Target, a 4Fe-4S ferredoxin-type domain-containing protein from the Parcubacteria group: MAKYKILHFRDRCIGCGSCVAVCEKYWEMKEDGLSHLKGSKLQKGADETTYELELDDPECNIYAQDVCPVQIIKVKNNN

Starting binder, a nanobody: QVQLVESGGGLVQAGGSLRLSCAASGSISNILRMGWYRQAPGKQRELVAAINFLGFAPYADSVKGRFTISRDNAKNTVYLQMNSLKPGDTAVYYCNLIQESGGLVYEYWGQGTQVTVSS

Modelled complex:
Amino acid sequence: MAKYKILHFRDRCIGCGSCVAVCEKYWEMKEDGLSHLKGSKLQKGADETTYELELDDPECNIYAQDVCPVQIIKVKNNN
Amino acid sequence: QVQLVESGGGLVQAGGSLRLSCAASGSISNILRMGWYRQAPGKQRELVAAINFLGFAPYADSVKGRFTISRDNAKNTVYLQMNSLKPGDTAVYYCNLIQESGGLVYEYWGQGTQVTVSS
């Protein structure tokens, strides 16, 4: 089981690209103008859809979490 | 406070071209994204094109290949080159700006400029 889960609440993204600037390994801009977490899987929740990626090391995703001006990138410890 | 001043709208024959400009002034900080939206009578406002600080530029499918967005960072100005105009492009075009200041995100809109494409 991976130690971390990276969450992206893409419906609230404003397309600024700050996450890509600090974490190109995991983040890219898509043609709809919003960012995308590479390798993530869509998860439909009761209230909000998320994109999720499991990793043993969050790497630059901790910086992506910090720079998002609308705070829609979250790094969660699974334990 | 940020002010957005649009220019370049008008009446043009189908197949013609227009170039819209939008200059931002006032309390400019960290501009994250600028863009153009349009609204025709009886329709919802739709994104036409936008460009973020990294230079990524999404376009509406209906304008791809005909419209080009660009920016001049020194002048805090965004441009929309509109070629091969069609009557369906008739709308009020609004400039939009999103910036960060003091850790908060602010969104601003221009007053709009009319584009009318005649047959």
């Amino acid at each position: 089981m991976a130690k971390y889960k990276i969450l992206h609440f893409r419906d609230r993204c404003i397309g600024c690209g700050s996450c890509v600037a600090v974490c190109e390994k995991y983040w890219e801009m898509k043609e709809d103008g919003l960012s995308h977490l590479k390798g993530s899987k869509l998860q439909k929740g009761a209230d909000e859809t998320t994109y999720e990626l499991e990793l043993d090391d969050p790497e630059c995703n901790i910086y992506a979490q910090d720079v998002c001006p609308v705070q829609i990138i979250k790094v969660k410890n699974n334990n | 406070q940020v002010q957005l001043v649009e220019s370049g709208g008008g009446l043009v024959q189908a197949g013609g071209s227009l170039r819209l400009s939008c200059a931002a002034s006032g309390s400019i900080s960290n501009i994250l994204r600028m863009g153009w939206y349009r609204q025709a009578p009886g329709k919802q406002r739709e994104l036409v094109a936008a460009i973020n600080f990294l230079g990524f530029a999404p376009y509406a499918d209906s304008v791809k290949g005909r419209f080009t967005i660009s920016r001049d960072n020194a002048k805090n100005t965004v441009y929309l080159q509109m070629n091969s105009l069609k009557p369906g492009d008739t709308a009020v075009y609004y400039c939009n700006l999103i910036q960060e200041s003091g850790g908060l995100v602010y969104e601003y809109w221009g007053q709009g400029t009319q584009v009318t494409v005649s047959s």

The site on the target spans a loop from Ile14 to Gly17, helical Val20 and Ala21, a stretch of strand and loop from Met29 to Gly33, and loop residues Pro69 and Val70. Residues are numbered sequentially along each chain, without an antibody numbering scheme. All structures and binding outcomes here are computed, and none is measured. Each design is made from, and compared with, the best one so far, called the template.

## Design 1

Q: Which direction does predicted binding move with L32I/R33A/P58A/V105T?

A: Steeply downward, and no reliable pose emerges. In the template, the binder's Leu32 rests on target Cys16 and Pro69, Arg33 hydrogen-bonds to the Ile14 backbone, Pro58 meets Gly33, and Val105 covers Pro69 and Val70. Alanine cannot make the arginine's bond, and threonine brings a hydroxyl to a nonpolar patch, but the blame cannot be divided.

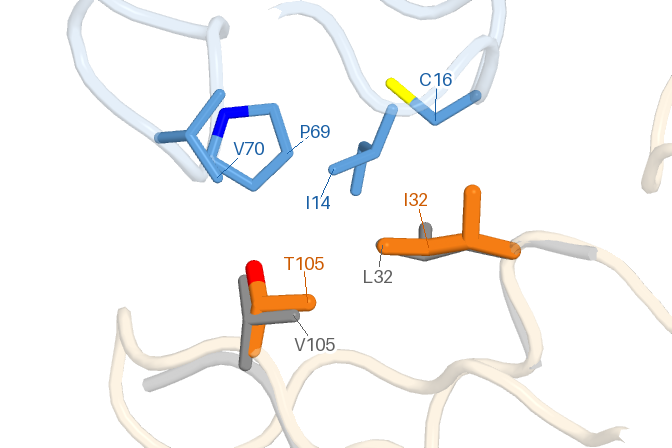
L32I/V105T overlaid on the template's pose near Ile14, Cys16, Pro69 and Val70, with old side chains gray, new ones orange and target residues blue. Here and below, any dashes link polar atoms that lie close in one sampled model; a bond that most other predictions lack is treated as absent in the text.

## Design 2

Q: Does modelled binding survive P58Y/E100R intact?

A: No, it weakens greatly, leaving the placement uncertain. The binder's Pro58 in CDR2 lies against target Gly33, where a tyrosine ring may not fit. Glu100 in CDR3 has no stable contact, though its charge reversal could also matter.

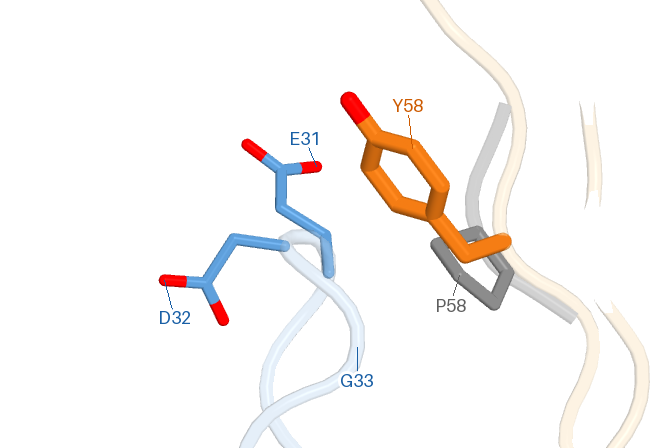
P58Y overlaid on the template's pose beside target Glu31, Asp32 and Gly33.

## Design 3

Q: Is predicted binding diminished in the F56Y/A57L/P58V/E100R variant?

A: Yes, severely, with no trustworthy pose. The binder's Phe56, which contacts target Met29, gains a hydroxyl, and branched valine replaces the proline next to target Gly33. Binder positions 57 and 100 make no lasting contact in the template. Crowding in CDR2 is plausible, but E100R is also shared with the previous design.

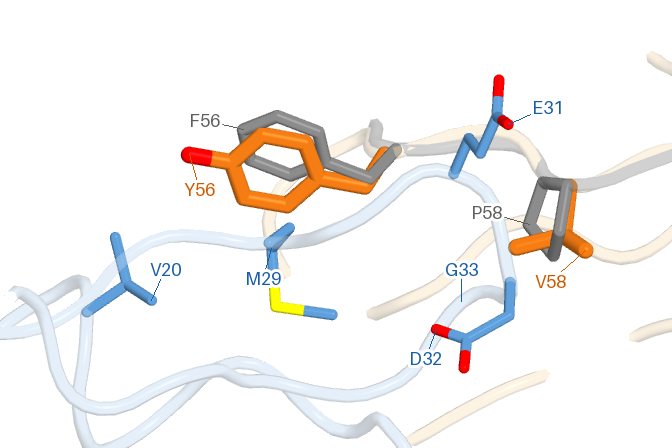
F56Y/P58V superimposed on the template's pose near target Val20, Met29 and Glu31 to Gly33.

## Design 4

Q: In which direction does R33K/L54V push predicted binding?

A: Nowhere; it stays about level, and the template is kept. The binder's Lys33 reproduces arginine's hydrogen bond to the target's Ile14 backbone, as another long donor can. The shorter Val54 still meets target Gly17 but no longer reaches Val20, at no evident cost in this pairing.

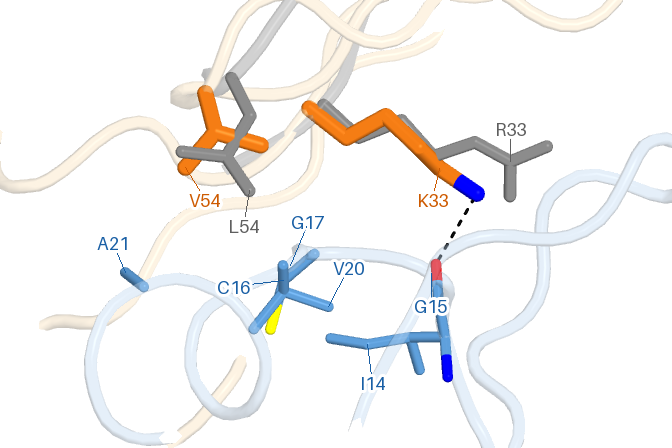
R33K/L54V with target Ile14 to Gly17, Val20 and Ala21.

## Design 5

Q: Would N30S/I98Y be expected to hurt how this binder sticks to the target?

A: No, it should help, and this becomes the template. Binder position 30 in CDR1 has no steady contact as either residue. In CDR3, Tyr98 takes over isoleucine's contact with target Ile14. A broad ring may cover that hydrophobic side chain better, though the two changes are not tested separately.

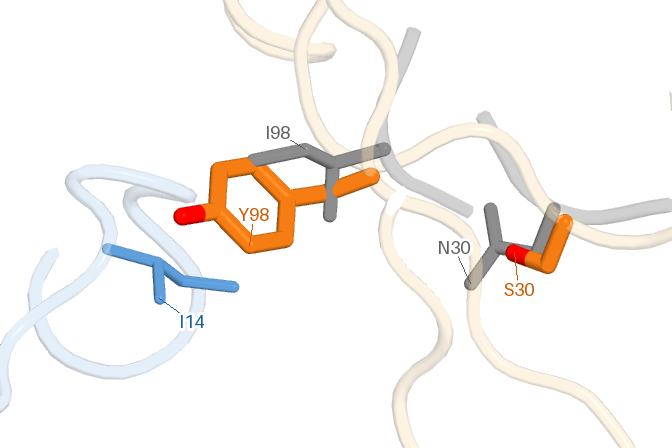
N30S/I98Y with target Ile14.

## Design 6

Q: Which direction does computed binding move with F53A/L54I?

A: Upward, and both changes are carried forward. The binder's Phe53 lies across target Cys16, Gly17 and Ser18, whereas Ala53 only grazes Cys16. Ile54 retains leucine's contacts with Gly17 and Val20, and binder Asn52 loses its hydrogen bond to the Cys16 backbone. These thinner contacts do not explain the gain, but they show that the ring is dispensable here.

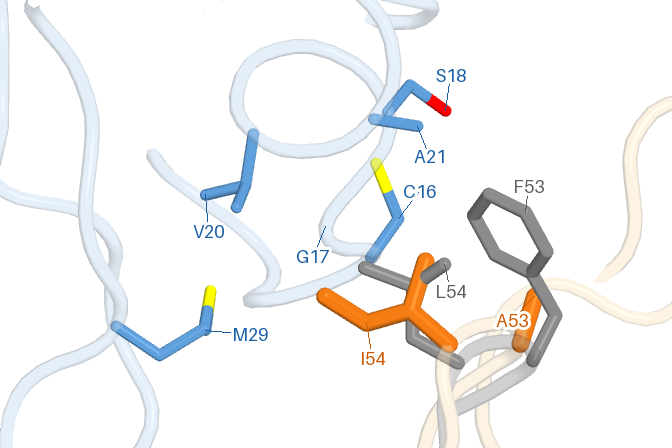
F53A/L54I among target Cys16 to Ser18, Val20, Ala21 and Met29.

## Design 7

Q: Does predicted binding survive A57I/P58A/E100L/L104E intact?

A: Yes, and it improves, so all four changes enter the template. The binder's Ala58 trades proline's firmer contact with target Gly33 for a light touch along Glu31, Asp32 and Gly33. Leu100 skims target Pro69 as glutamate does, perhaps suiting that nonpolar ring better. Binder positions 57 and 104 still lack steady contacts, and Arg33 loses its bond to the Ile14 backbone. No contact clearly accounts for the improvement.

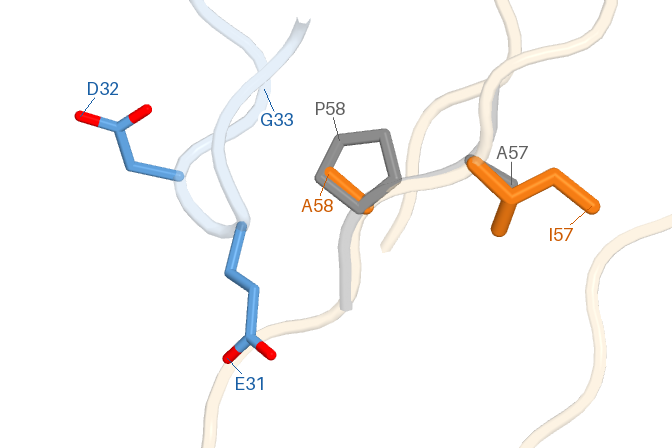
A57I/P58A beside target Glu31, Asp32 and Gly33.

## Design 8

Q: Is modelled binding diminished in the L32T/R33L/N52S/A58K variant?

A: Yes, sharply, and the binder cannot be placed with confidence. Its Asn52 hydrogen-bonds to the target's Gly15 backbone and leans on Cys16, and serine may be too short for that. Threonine offers Cys16 and Pro69 less nonpolar surface than Leu32. Binder positions 33 and 58 touch only lightly, and even a lysine near acidic Glu31 and Asp32 does not rescue the set.

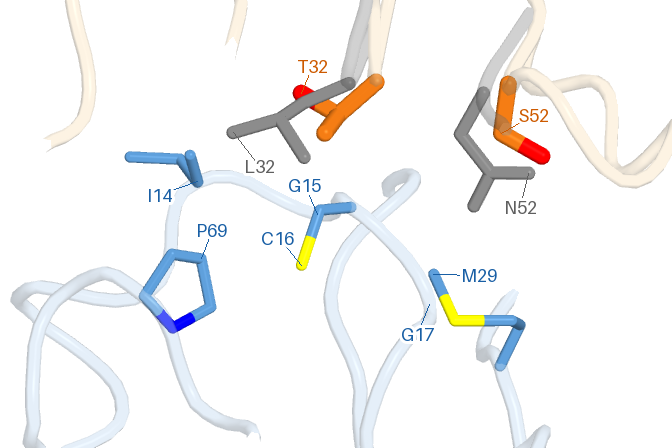
L32T/N52S overlaid on the template's pose near target Ile14 to Gly17, Met29 and Pro69.

## Design 9

Q: In which direction does I28V/S101L push computed binding?

A: Nowhere; it stays roughly put, and neither change is kept. Binder positions 28 and 101 form no stable contact before or after. Elsewhere, binder Arg33 and Asn52 regain their bonds to the Ile14 and Cys16 backbones, and Val105 reaches target Ile14. Extra contacts in a model need not improve the prediction.

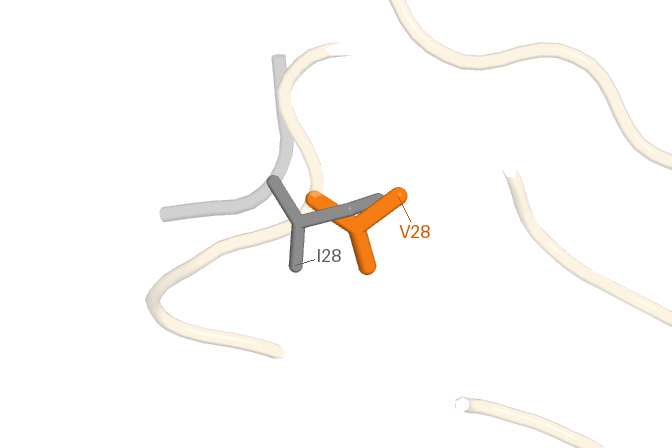
I28V, with no target residue near enough to draw.

## Design 10

Q: Would L32D/F56L/Y98H/L100E hurt how this binder is predicted to stick?

A: Yes, badly, and no dependable pose is found. Binder Asp32 and Glu100 put charges where leucines meet target Pro69. Leu56 removes the ring lying against target Met29 and Lys30, and His98 offers Ile14 a smaller, more polar ring. The combined loss of hydrophobic surface is a likely cause.

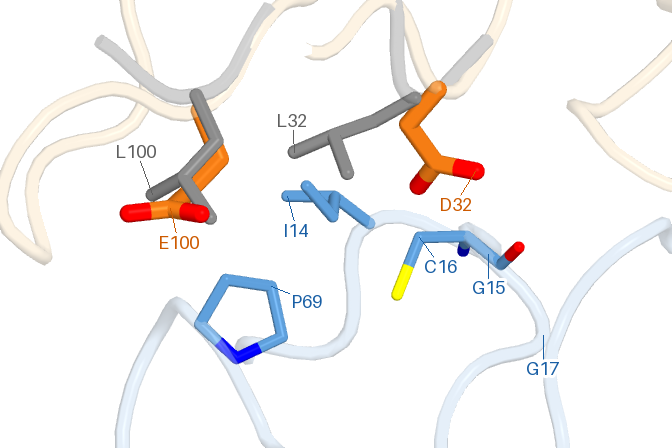
L32D/L100E superimposed on the template's pose near target Ile14 to Gly17 and Pro69.

## Design 11

Q: Which direction does modelled binding move with I54V/Y98R?

A: Far downward, with the pose left in doubt. The binder's Ile54 contacts target Gly17 and Val20, and Tyr98 contacts Ile14. Since Val54 is tolerated in design 4, albeit on an earlier template, suspicion falls mainly on Arg98, which offers a charge to a hydrophobic partner.

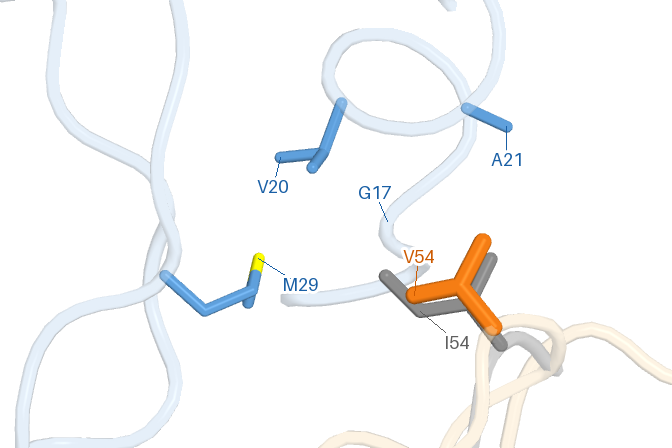
I54V near target Gly17, Val20, Ala21 and Met29.

## Design 12

Q: Does computed binding survive N52Q/A58Y intact?

A: No, it drops steeply, and no convincing placement remains. Glutamine keeps the amide of binder Asn52 but adds a carbon, which could misalign the bond to the target's Gly15 backbone. Tyr58 again brings bulk toward target Glu31 to Gly33, as in design 2. Either could be responsible.

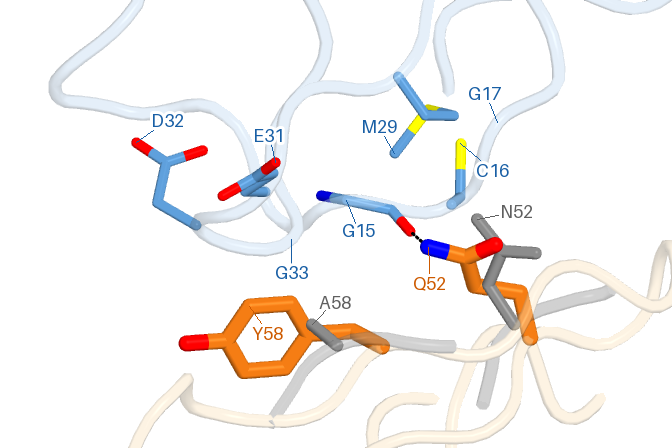
N52Q/A58Y with target Gly15 to Gly17, Met29 and Glu31 to Gly33.

## Design 13

Q: Is predicted binding diminished in the L32R/Y59W/Y98P/V105Y variant?

A: Yes, greatly, and the docking is unresolved. Binder Arg32 puts a charge by target Cys16 and Pro69, while Pro98 removes the ring from Ile14 and may distort CDR3. Tyr105 could crowd Pro69 and Val70, where valine fits. Trp59 enlarges a residue that only brushes target Glu31. No single cause stands out.

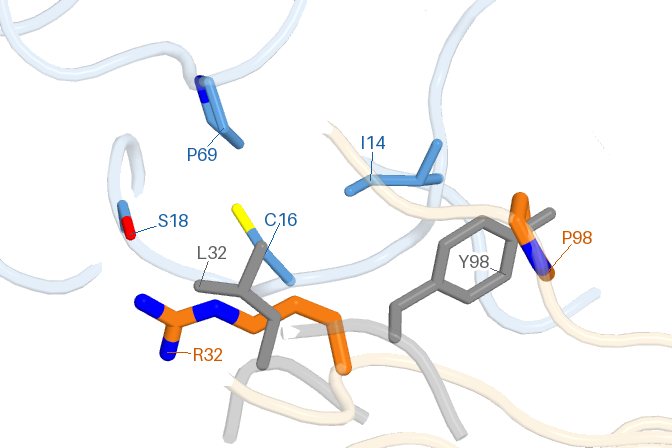
L32R/Y98P near target Ile14, Cys16, Ser18 and Pro69.

## Design 14

Q: In which direction does R33W/A53I push modelled binding?

A: Strongly downward, without a reliable pose. The binder's Arg33 lightly touches target Ile14 and Gly15, and Ala53 just reaches Cys16. A rigid tryptophan may fit this loop less well than flexible arginine or lysine. Size alone is a poor explanation at position 53, which accepts phenylalanine in the starting binder, though isoleucine's branching might matter.

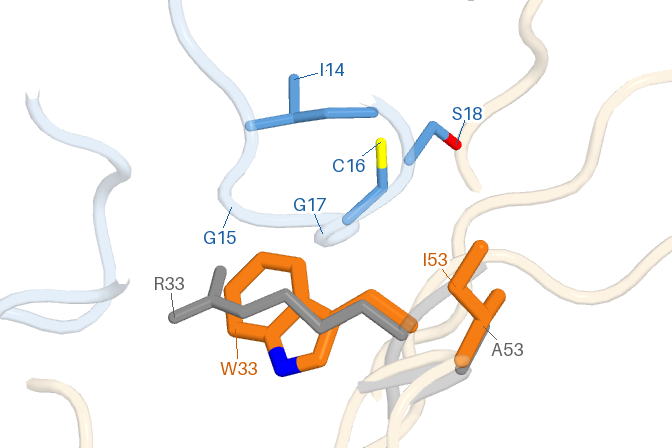
R33W/A53I along target Ile14 to Ser18.

## Design 15

Q: Would L32A/Y59F/Y98S/V105A be expected to hurt how this binder sticks?

A: Yes, a great deal, and its position becomes uncertain. Binder Leu32, Tyr98 and Val105 all shrink, probably uncovering target Cys16, Ile14, Pro69 and Val70 together. Phe59 merely removes a hydroxyl from a residue in slight contact with target Glu31, so it seems the lesser suspect.

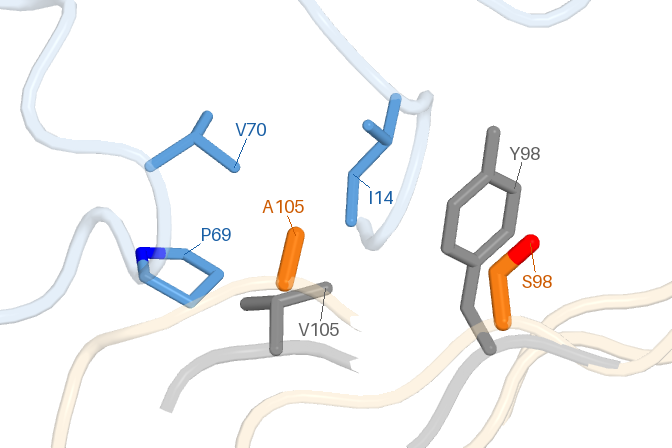
Y98S/V105A overlaid on the template's pose with target Ile14, Pro69 and Val70.

## Design 16

Q: Which direction does predicted binding move with L32M/I54Q/A58L/L100I?

A: Sharply downward, and the model settles on no clear pose. Binder Gln54 offers a polar amide to target Gly17 and Val20, and Leu58 adds bulk near Gly33. Met32 and Ile100 stay hydrophobic but alter the shapes presented to target Pro69. Their separate effects are unknown.

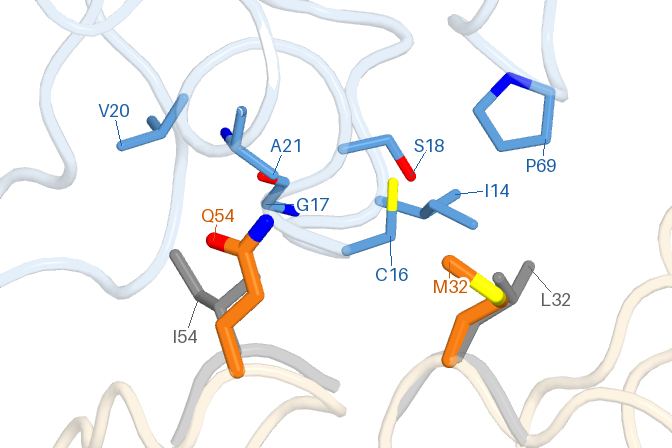
L32M/I54Q superimposed on the template's pose near target Ile14, Cys16 to Ser18, Val20, Ala21 and Pro69.

## Design 17

Q: Does modelled binding survive A58I/Y59I intact?

A: No, it weakens greatly. The binder's Ile58 presses more fully than alanine against target Glu31, Asp32 and Gly33, and Arg33 recovers its bond to the Ile14 backbone. However, Ile59 loses tyrosine's light contact with Glu31, and the salt bridge from binder framework Lys64 to Glu31 disappears. Trading a charge pair for hydrophobic bulk against acidic residues may explain the drop.

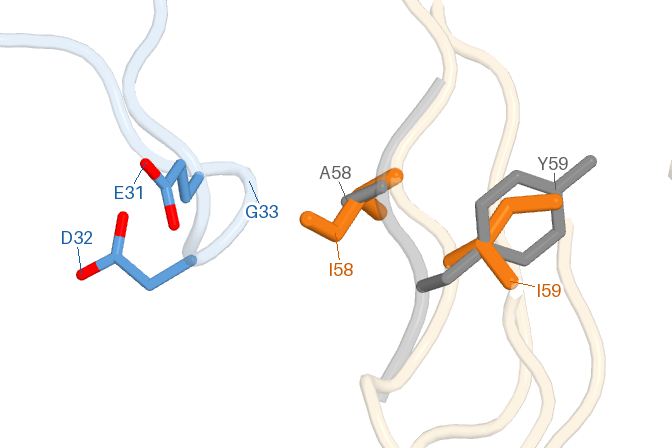
A58I/Y59I beside target Glu31, Asp32 and Gly33.

## What this target wants

The best binder overall is design 7, carrying N30S/F53A/L54I/A57I/P58A/I98Y/E100L/L104E. Its predicted binding is far better than that of the starting nanobody, and its modelled interface is moderately confident.

Final sequence: QVQLVESGGGLVQAGGSLRLSCAASGSISSILRMGWYRQAPGKQRELVAAINAIGFIAYADSVKGRFTISRDNAKNTVYLQMNSLKPGDTAVYYCNLYQLSGGEVYEYWGQGTQVTVSS

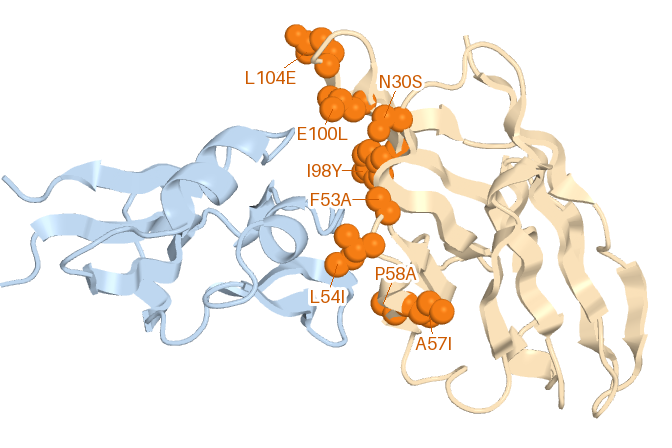
The final complex, with the target pale blue, the binder pale orange and side chains that differ from the start as orange spheres.

The predictions favor hydrophobic cover across the site: binder Leu32 on target Cys16 and Pro69, Ile54 on Gly17 and Val20, Phe56 on Met29 and Lys30, Tyr98 on Ile14, and Val105 on Pro69 and Val70. Two polar contacts complete the interface, with the short amide of binder Asn52 bonding to the Gly15 backbone and Lys64 pairing with Glu31. Small alanines suit binder positions 53 and 58, and position 33 accepts a long, flexible arginine or lysine.

The predictions disfavor designs that put charged, polar or much smaller side chains at the hydrophobic positions, alter the length of Asn52, or place anything larger than proline at position 58. Every design that replaces Leu32 or Val105 also fares poorly. Because the changes always come in groups, these are patterns across designs, and no single residue's contribution is established.